# Mutating a minibinder against formin-binding protein 1-like

The target is formin-binding protein 1-like: GPLGSHMKGPALEDFSHLPPEQRRKRLQQRIDELSRELQKEMDQKDALNKMKDVYEKNPQMGDPSSLHPKIAETTSNIERLRMEIHKNEAWLSEVEGKVSQRSE

The starting binder: SAAEREIAELREALKSLGKRVVAISSAASSPGLSERQRRAIAEAAEGARREVRRIFRQIDRLFREVGPNEVVDLLLELGEIIAGLV

Modelled complex:
Amino acid sequence: GPLGSHMKGPALEDFSHLPPEQRRKRLQQRIDELSRELQKEMDQKDALNKMKDVYEKNPQMGDPSSLHPKIAETTSNIERLRMEIHKNEAWLSEVEGKVSQRSE
Amino acid sequence: SAAEREIAELREALKSLGKRVVAISSAASSPGLSERQRRAIAEAAEGARREVRRIFRQIDRLFREVGPNEVVDLLLELGEIIAGLV
């Protein structure tokens, strides 16, 4: 049967044990890391599209469809990273509300 | 690293190929070519196309090992060289 394997992974670091100010910093660091990874994947997709153009202009060299698995993988990574960034941004917004309340 | 060495070697091969293609195009543009000269130029162009295919296979293999970001500029340069053969 299905299993609950949601507990472990580098993208799911739990900062809830930290004070709000430190948790805010760690969430921002995580967002920055994820954003850098997202930019890398977007650059890869751009590179793959440029390569596909060369393949299409030169069909005797290679089949442009041979790039499809990597394009699909990169596209999937982009969507995953966007979702992770959005989730961490929501958590950061929540923590920033708590930091504001504490300063009162 | 081994990949950086391969990329450097491919870059040198592309420079050499580019010079060959320019020379072929220049010769093909000369007025008054004899039939023998035309055949020699066609044979040189075919040789350049074989080198294009060899380099392309190496770029494609390397792409699968190190990803598209590391090799896209090599492939774009190869595409420019191919356009010069046309």

Every structure here, and every gain, loss or tie in binding, is a computational estimate rather than a measurement.

## Arginine 53 to leucine, isoleucine 82 to valine

Q: True or false: this candidate and the starting design bind about equally?

A: False; the candidate is predicted to bind worse. The binder's Arg53 has no lasting target contact, while its Ile82 rests against target Asn58 and Met61. The mutant cannot be placed reliably, so contacts don't explain the loss.

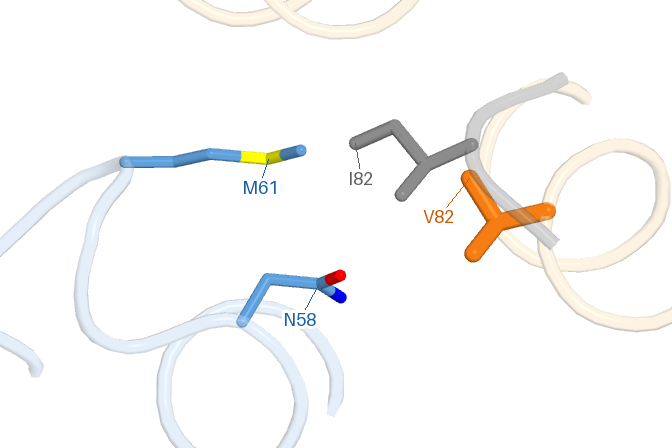
Isoleucine 82 to valine, with the old side chain gray, the new one orange, and target Asn58 and Met61 blue. The close-ups each come from a single predicted structure, whose polar contacts are dashed; only those that persist from model to model count as bonds in the text.

## Asparagine 69 to leucine

Q: Does changing asparagine 69 to leucine weaken or strengthen binding?

A: It strengthens predicted binding, and this candidate becomes the current lead. On the binder's third helix, leucine keeps asparagine's packing against target Asp43 and Gln44 but gives up its hydrogen bond to the Gln44 backbone. Binder Val71 also gains contact with target Met51. Better nonpolar packing may outweigh the lost bond.

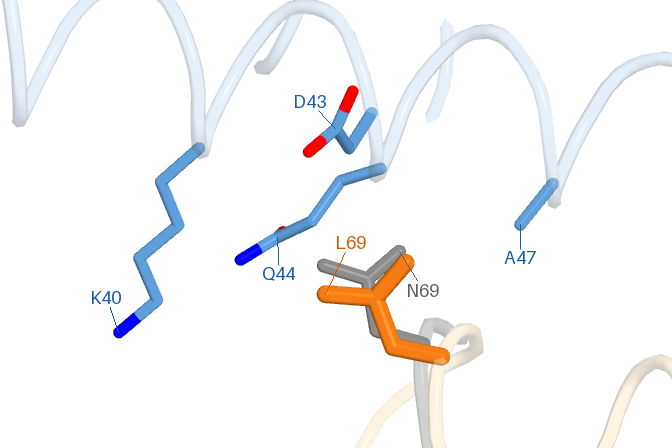
Asparagine 69 to leucine, beside target Lys40, Asp43, Gln44 and Ala47.

## Aspartate 60 to glutamate, isoleucine 82 to methionine

Q: Would the binder bind better or worse with these mutations?

A: Neither; it is expected to be similar, so the lead stays. The longer Glu60 only grazes target Tyr55, losing aspartate's hydrogen bond. Met82 keeps target Asn58 and Met61 and also reaches Gln60. The gains and losses may cancel.

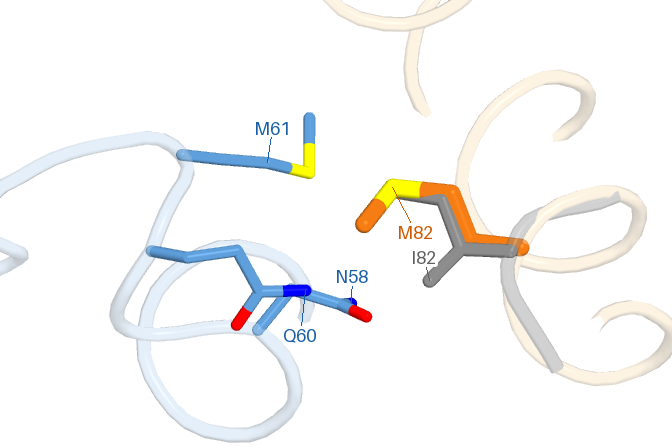
Isoleucine 82 to methionine, beside target Asn58, Gln60 and Met61.

## Leucine 76 to glutamate, isoleucine 82 to lysine

Q: With these charges on its third helix, how well does the binder bind?

A: About as well as before, by prediction, and the lead is unchanged. Glu76 holds on to target Lys50 and adds Val54, while Lys82 adds target Gln60. Binder Asp60 loses its hydrogen bond to target Tyr55. Both new side chains have carbon stems that can pack, which may be why they are tolerated.

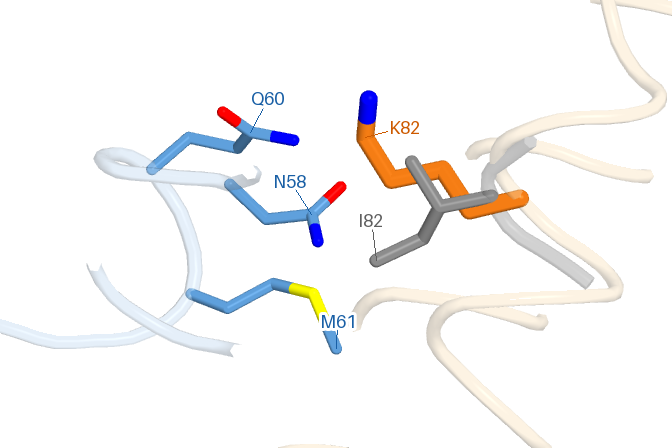
Isoleucine 82 to lysine, beside target Asn58, Gln60 and Met61.

## Proline 68 to glycine

Q: What's the verdict on proline 68 to glycine?

A: Very unfavourable, with far weaker predicted binding. In the lead, Pro68 sits against target Gln44 and Leu48; with glycine, no dependable bound arrangement emerges. Removing the ring takes away both packing surface and backbone rigidity, and either could matter.

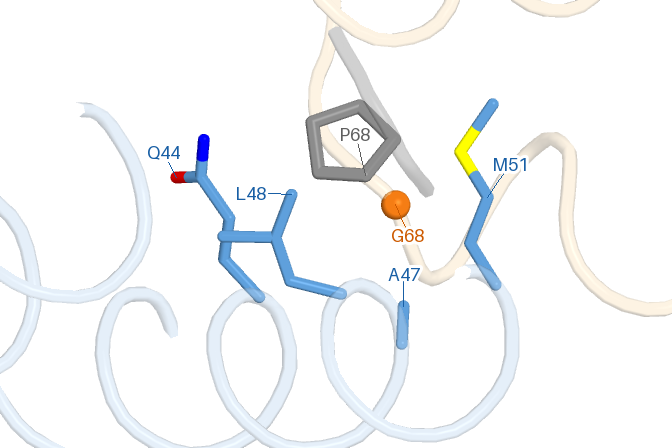
Proline 68 to glycine, beside target Gln44, Ala47, Leu48 and Met51.

## Arginine 64 to glutamate

Q: True or false: the arginine 64 to glutamate candidate and the current lead bind about equally?

A: True, as modelled, so the lead keeps arginine. Neither side chain on the binder's second helix touches the target consistently, which probably explains why reversing the charge matters so little.

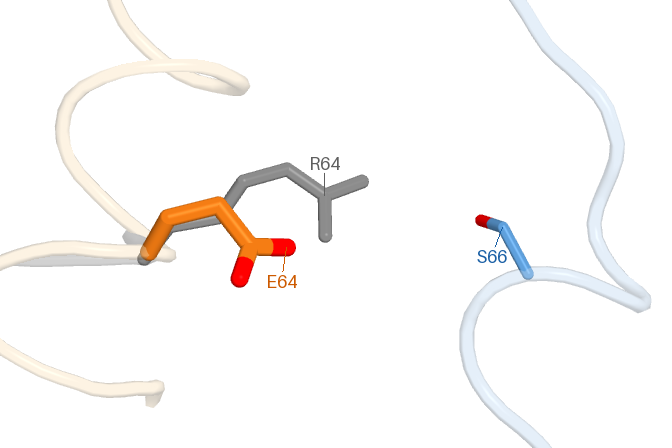
Arginine 64 to glutamate, shown with target Ser66.

## Valine 71 to isoleucine, leucine 76 to phenylalanine

Q: Does this pair of mutations weaken or strengthen binding?

A: It greatly weakens predicted binding. In the lead, Val71 meets target Met51 and Leu76 meets target Lys50. Both replacements are larger and might crowd the target helix, but the complex is too uncertain to show that or single out either mutation.

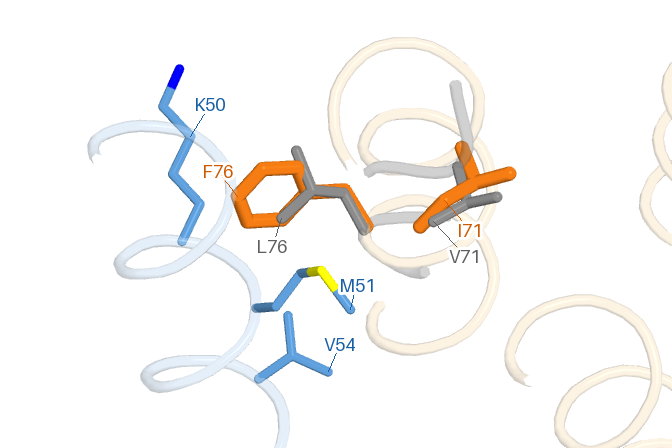
Valine 71 to isoleucine and leucine 76 to phenylalanine, beside target Lys50, Met51 and Val54.

## Phenylalanine 56 to tyrosine, arginine 64 to lysine

Q: Would the binder bind better or worse after these second-helix mutations?

A: Worse, according to the prediction. Tyr56 still lies against target Tyr55 and Met61, though no longer Gly62, and forms hydrogen bonds to Tyr55 and the Met61 backbone. Binder Asp60 loses its own bond to Tyr55, and Lys64 stays out of steady contact. The new bonds may not repay the cost of taking a hydroxyl out of water.

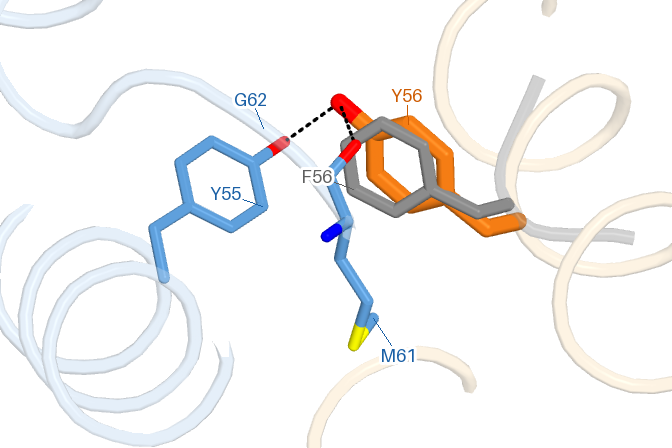
Phenylalanine 56 to tyrosine, beside target Tyr55, Met61 and Gly62.

## Valine 52 to phenylalanine, leucine 69 to asparagine

Q: After these mutations, how well does the binder bind?

A: Far less well, the model suggests, and its position on the target is unclear. The lead's Val52 touches target Met61, and its Leu69 touches Asp43 and Gln44. Restoring Asn69 undoes an earlier gain, but the starting design has a defined interface with it, so the bulky Phe52 probably contributes too.

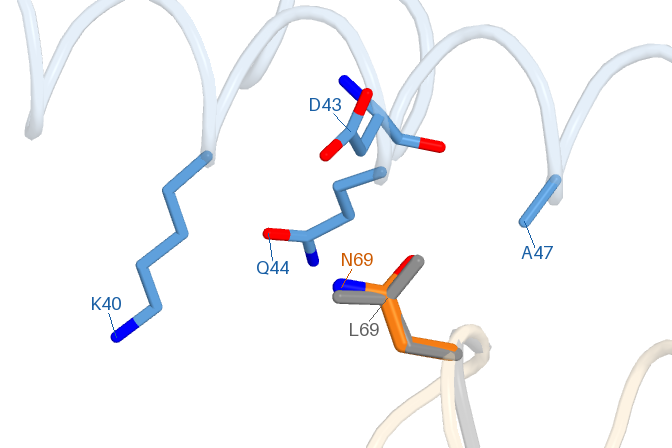
Leucine 69 to asparagine, beside target Lys40, Asp43, Gln44 and Ala47.

## Leucine 69 to phenylalanine, leucine 75 to glutamate

Q: What's the verdict on replacing these two leucines?

A: Strongly unfavourable, with much weaker computed binding. Binder Leu75 lies against target Met51, Val54 and Tyr55; glutamate gains a hydrogen bond to Tyr55 but loses Val54. Phe69 contacts target Asp43 and trades packing on Gln44 for a backbone hydrogen bond. A charge in the greasy patch around position 75 is a plausible cost, though it is not tested alone.

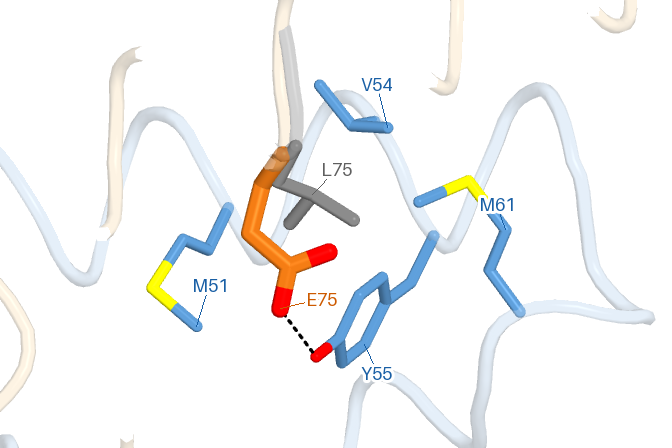
Leucine 75 to glutamate, beside target Met51, Val54, Tyr55 and Met61.

## Phenylalanine 56 to leucine, leucine 69 to methionine

Q: True or false: this candidate and the current lead bind about equally?

A: False; its predicted binding is weaker. Leu56 keeps target Met61 but lets go of Tyr55 and Gly62, while Met69 retains target Asp43 and Gln44. Binder Leu76 shifts from target Lys50 to Val54. Methionine's flexibility could carry a cost, but the contacts don't settle which mutation is responsible.

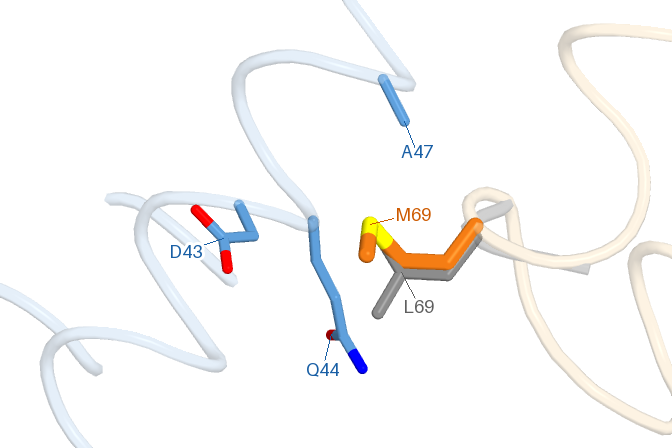
Leucine 69 to methionine, beside target Asp43, Gln44 and Ala47.

## Arginine 64 to lysine, leucine 75 to tyrosine

Q: Do these mutations weaken or strengthen binding?

A: They weaken it in the model. Tyr75 keeps target Met51 and Tyr55 but loses Val54, and binder Asp60 no longer bonds to Tyr55. Since position 64 makes no regular contact before or after, the likelier cause is a broad, flat ring fitting this patch less well than leucine.

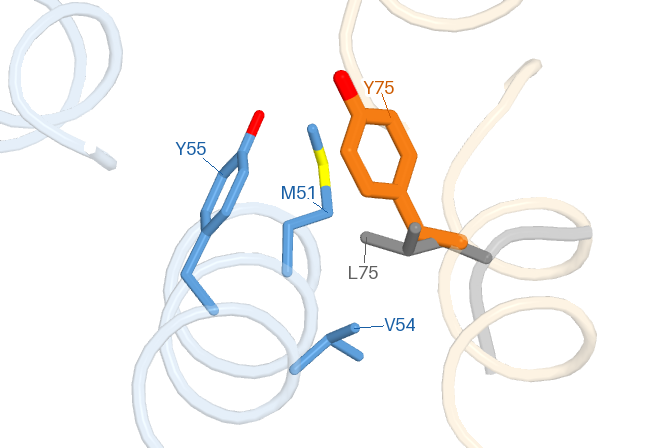
Leucine 75 to tyrosine, beside target Met51, Val54 and Tyr55.

## Phenylalanine 56 to leucine, leucine 76 to glutamate

Q: Would the binder bind better or worse with this combination?

A: Better, by prediction, and both mutations join the current lead. Leu56 again keeps only target Met61, which binder Leu75 and Leu78 now also touch. Glu76 adds target Val54 and stays against Lys50, whose positive charge may suit it. Each mutation has appeared with another partner, giving similar contacts and no gain, so neither earns the credit alone.

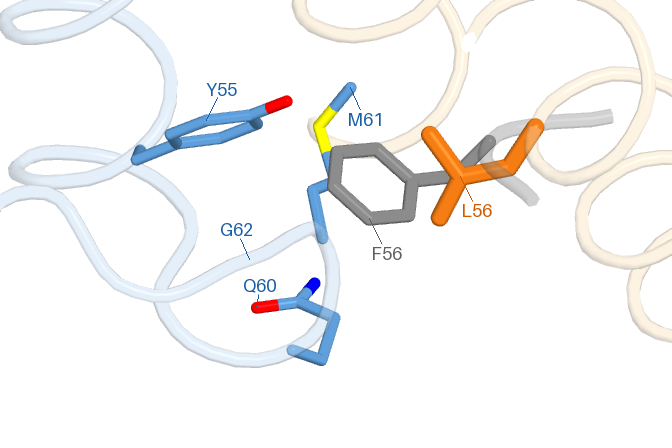
Phenylalanine 56 to leucine, beside target Tyr55, Gln60, Met61 and Gly62.

## Proline 68 to phenylalanine, leucine 69 to valine

Q: After mutating these neighbours, how well does the binder bind?

A: It is expected to bind far less well. In the lead, Pro68 nestles against target Gln44, Ala47 and Leu48, and Leu69 against Asp43 and Gln44. The candidate yields no trustworthy complex, although the earlier glycine result casts suspicion on losing proline.

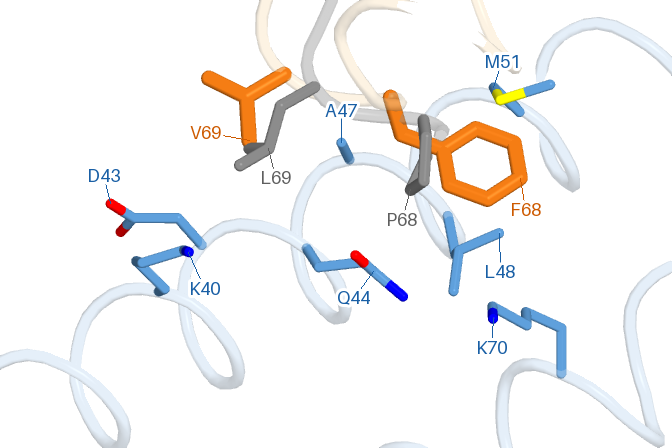
Proline 68 to phenylalanine and leucine 69 to valine, beside target residues including Asp43, Gln44, Ala47 and Leu48.

## Leucine 69 to valine, isoleucine 82 to valine

Q: What's the verdict on valine at both positions?

A: Favourable: predicted binding improves, making this the current lead. Val69 preserves leucine's contacts with target Asp43 and Gln44, while Val82 keeps target Met61 and adds Gln60. Smaller side chains at both ends of the interface may let the third helix settle better. Both valines also appear in poorer candidates, so their partners seem to matter.

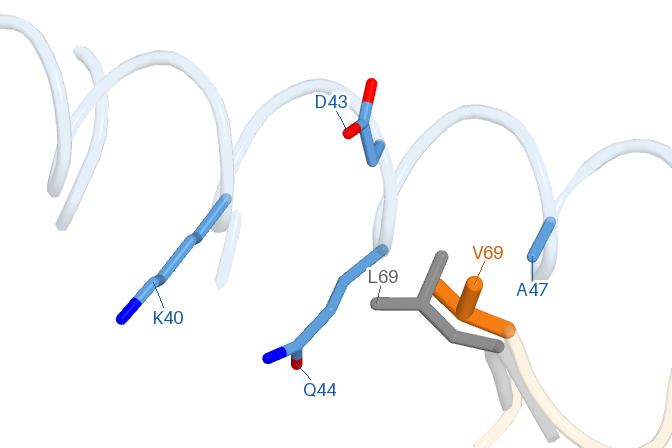
Leucine 69 to valine, beside target Lys40, Asp43, Gln44 and Ala47.

## Leucine 56 to arginine, glycine 79 to leucine

Q: True or false: this candidate binds about as well as the current lead?

A: False; it is predicted to bind far worse. Arg56 still meets target Met61, now with a charged side chain. Gly79 only skims target Val54, Asn58 and Met61, whereas Leu79 presses on Val54, Lys57 and Met61. Binder Leu75, Glu76 and Val82 all lose some contact, suggesting that the added bulk wedges the helix away, though arginine may share the blame.

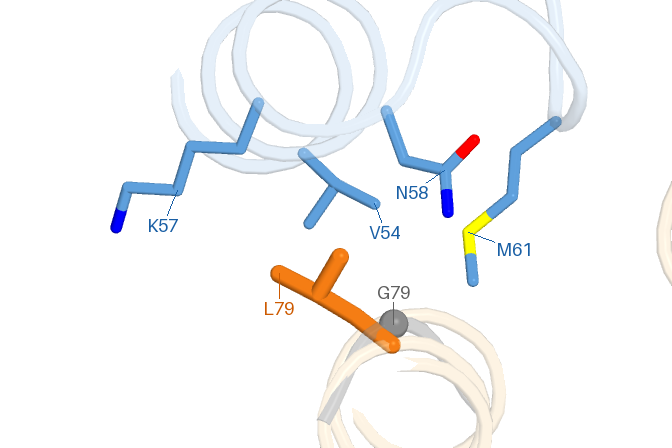
Glycine 79 to leucine, beside target Val54, Lys57, Asn58 and Met61.

## Proline 68 to phenylalanine

Q: Does proline 68 to phenylalanine, on its own, weaken or strengthen binding?

A: It sharply weakens computed binding. The larger ring keeps target Gln44 and Leu48, loses Ala47, and extends to Met51 and Lys70. Meanwhile binder Phe63 loses target Leu48 and Leu67, and binder Val71 loses Met51. Phenylalanine seems to gain its contacts by displacing its neighbours.

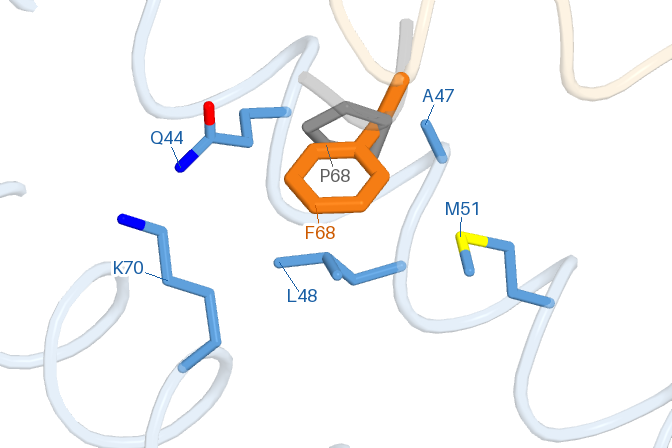
Proline 68 to phenylalanine, beside target Gln44, Ala47, Leu48, Met51 and Lys70.

## What this target wants from a binder

The best design overall: SAAEREIAELREALKSLGKRVVAISSAASSPGLSERQRRAIAEAAEGARREVRRILRQIDRLFREVGPVEVVDLLEELGEIVAGLV

It carries phenylalanine 56 to leucine, asparagine 69 to valine, leucine 76 to glutamate and isoleucine 82 to valine. It is predicted to bind far better than the starting design, with a confidently modelled interface.

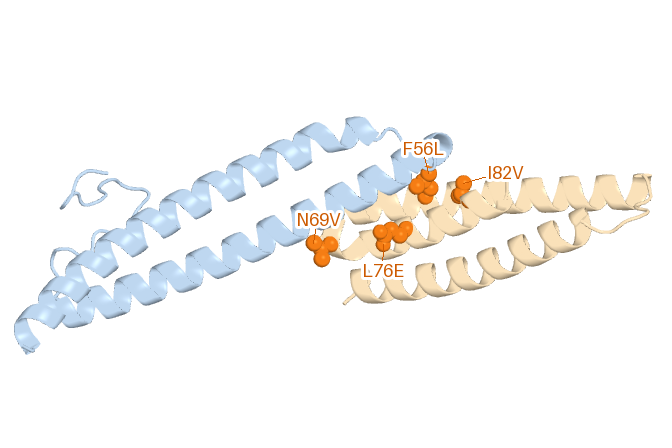
The whole final complex, with the target pale blue, the binder pale orange and the side chains that differ from the start as orange spheres.

The predictions favour a mostly nonpolar face built around the binder's third helix. At one end, rigid Pro68 fits against target Gln44, Ala47 and Leu48, and a compact, branched valine or leucine at 69 meets Asp43 and Gln44. In the middle, binder Phe63, Val71, Val72 and Leu75 surround target Met51, with Leu75 also covering Val54 and Tyr55.

At the other end, aliphatic side chains at binder positions 56, 75, 78 and 82 gather around Met61 in the target's loop. Glutamate at binder position 76, beside target Lys50 and Val54, is favoured when paired with Leu56. Position 64 seems to have little preference for charge.

The clearest thing to avoid is replacing Pro68, since glycine and phenylalanine each cause a large predicted loss. Paired mutations also argue, less directly, against extra bulk at binder positions 52, 71, 75, 76 and 79, and against charged or hydroxyl-bearing side chains at 56 and 75. Across these candidates, the predictions reward a close fit of modest-sized side chains more than added hydrogen bonds.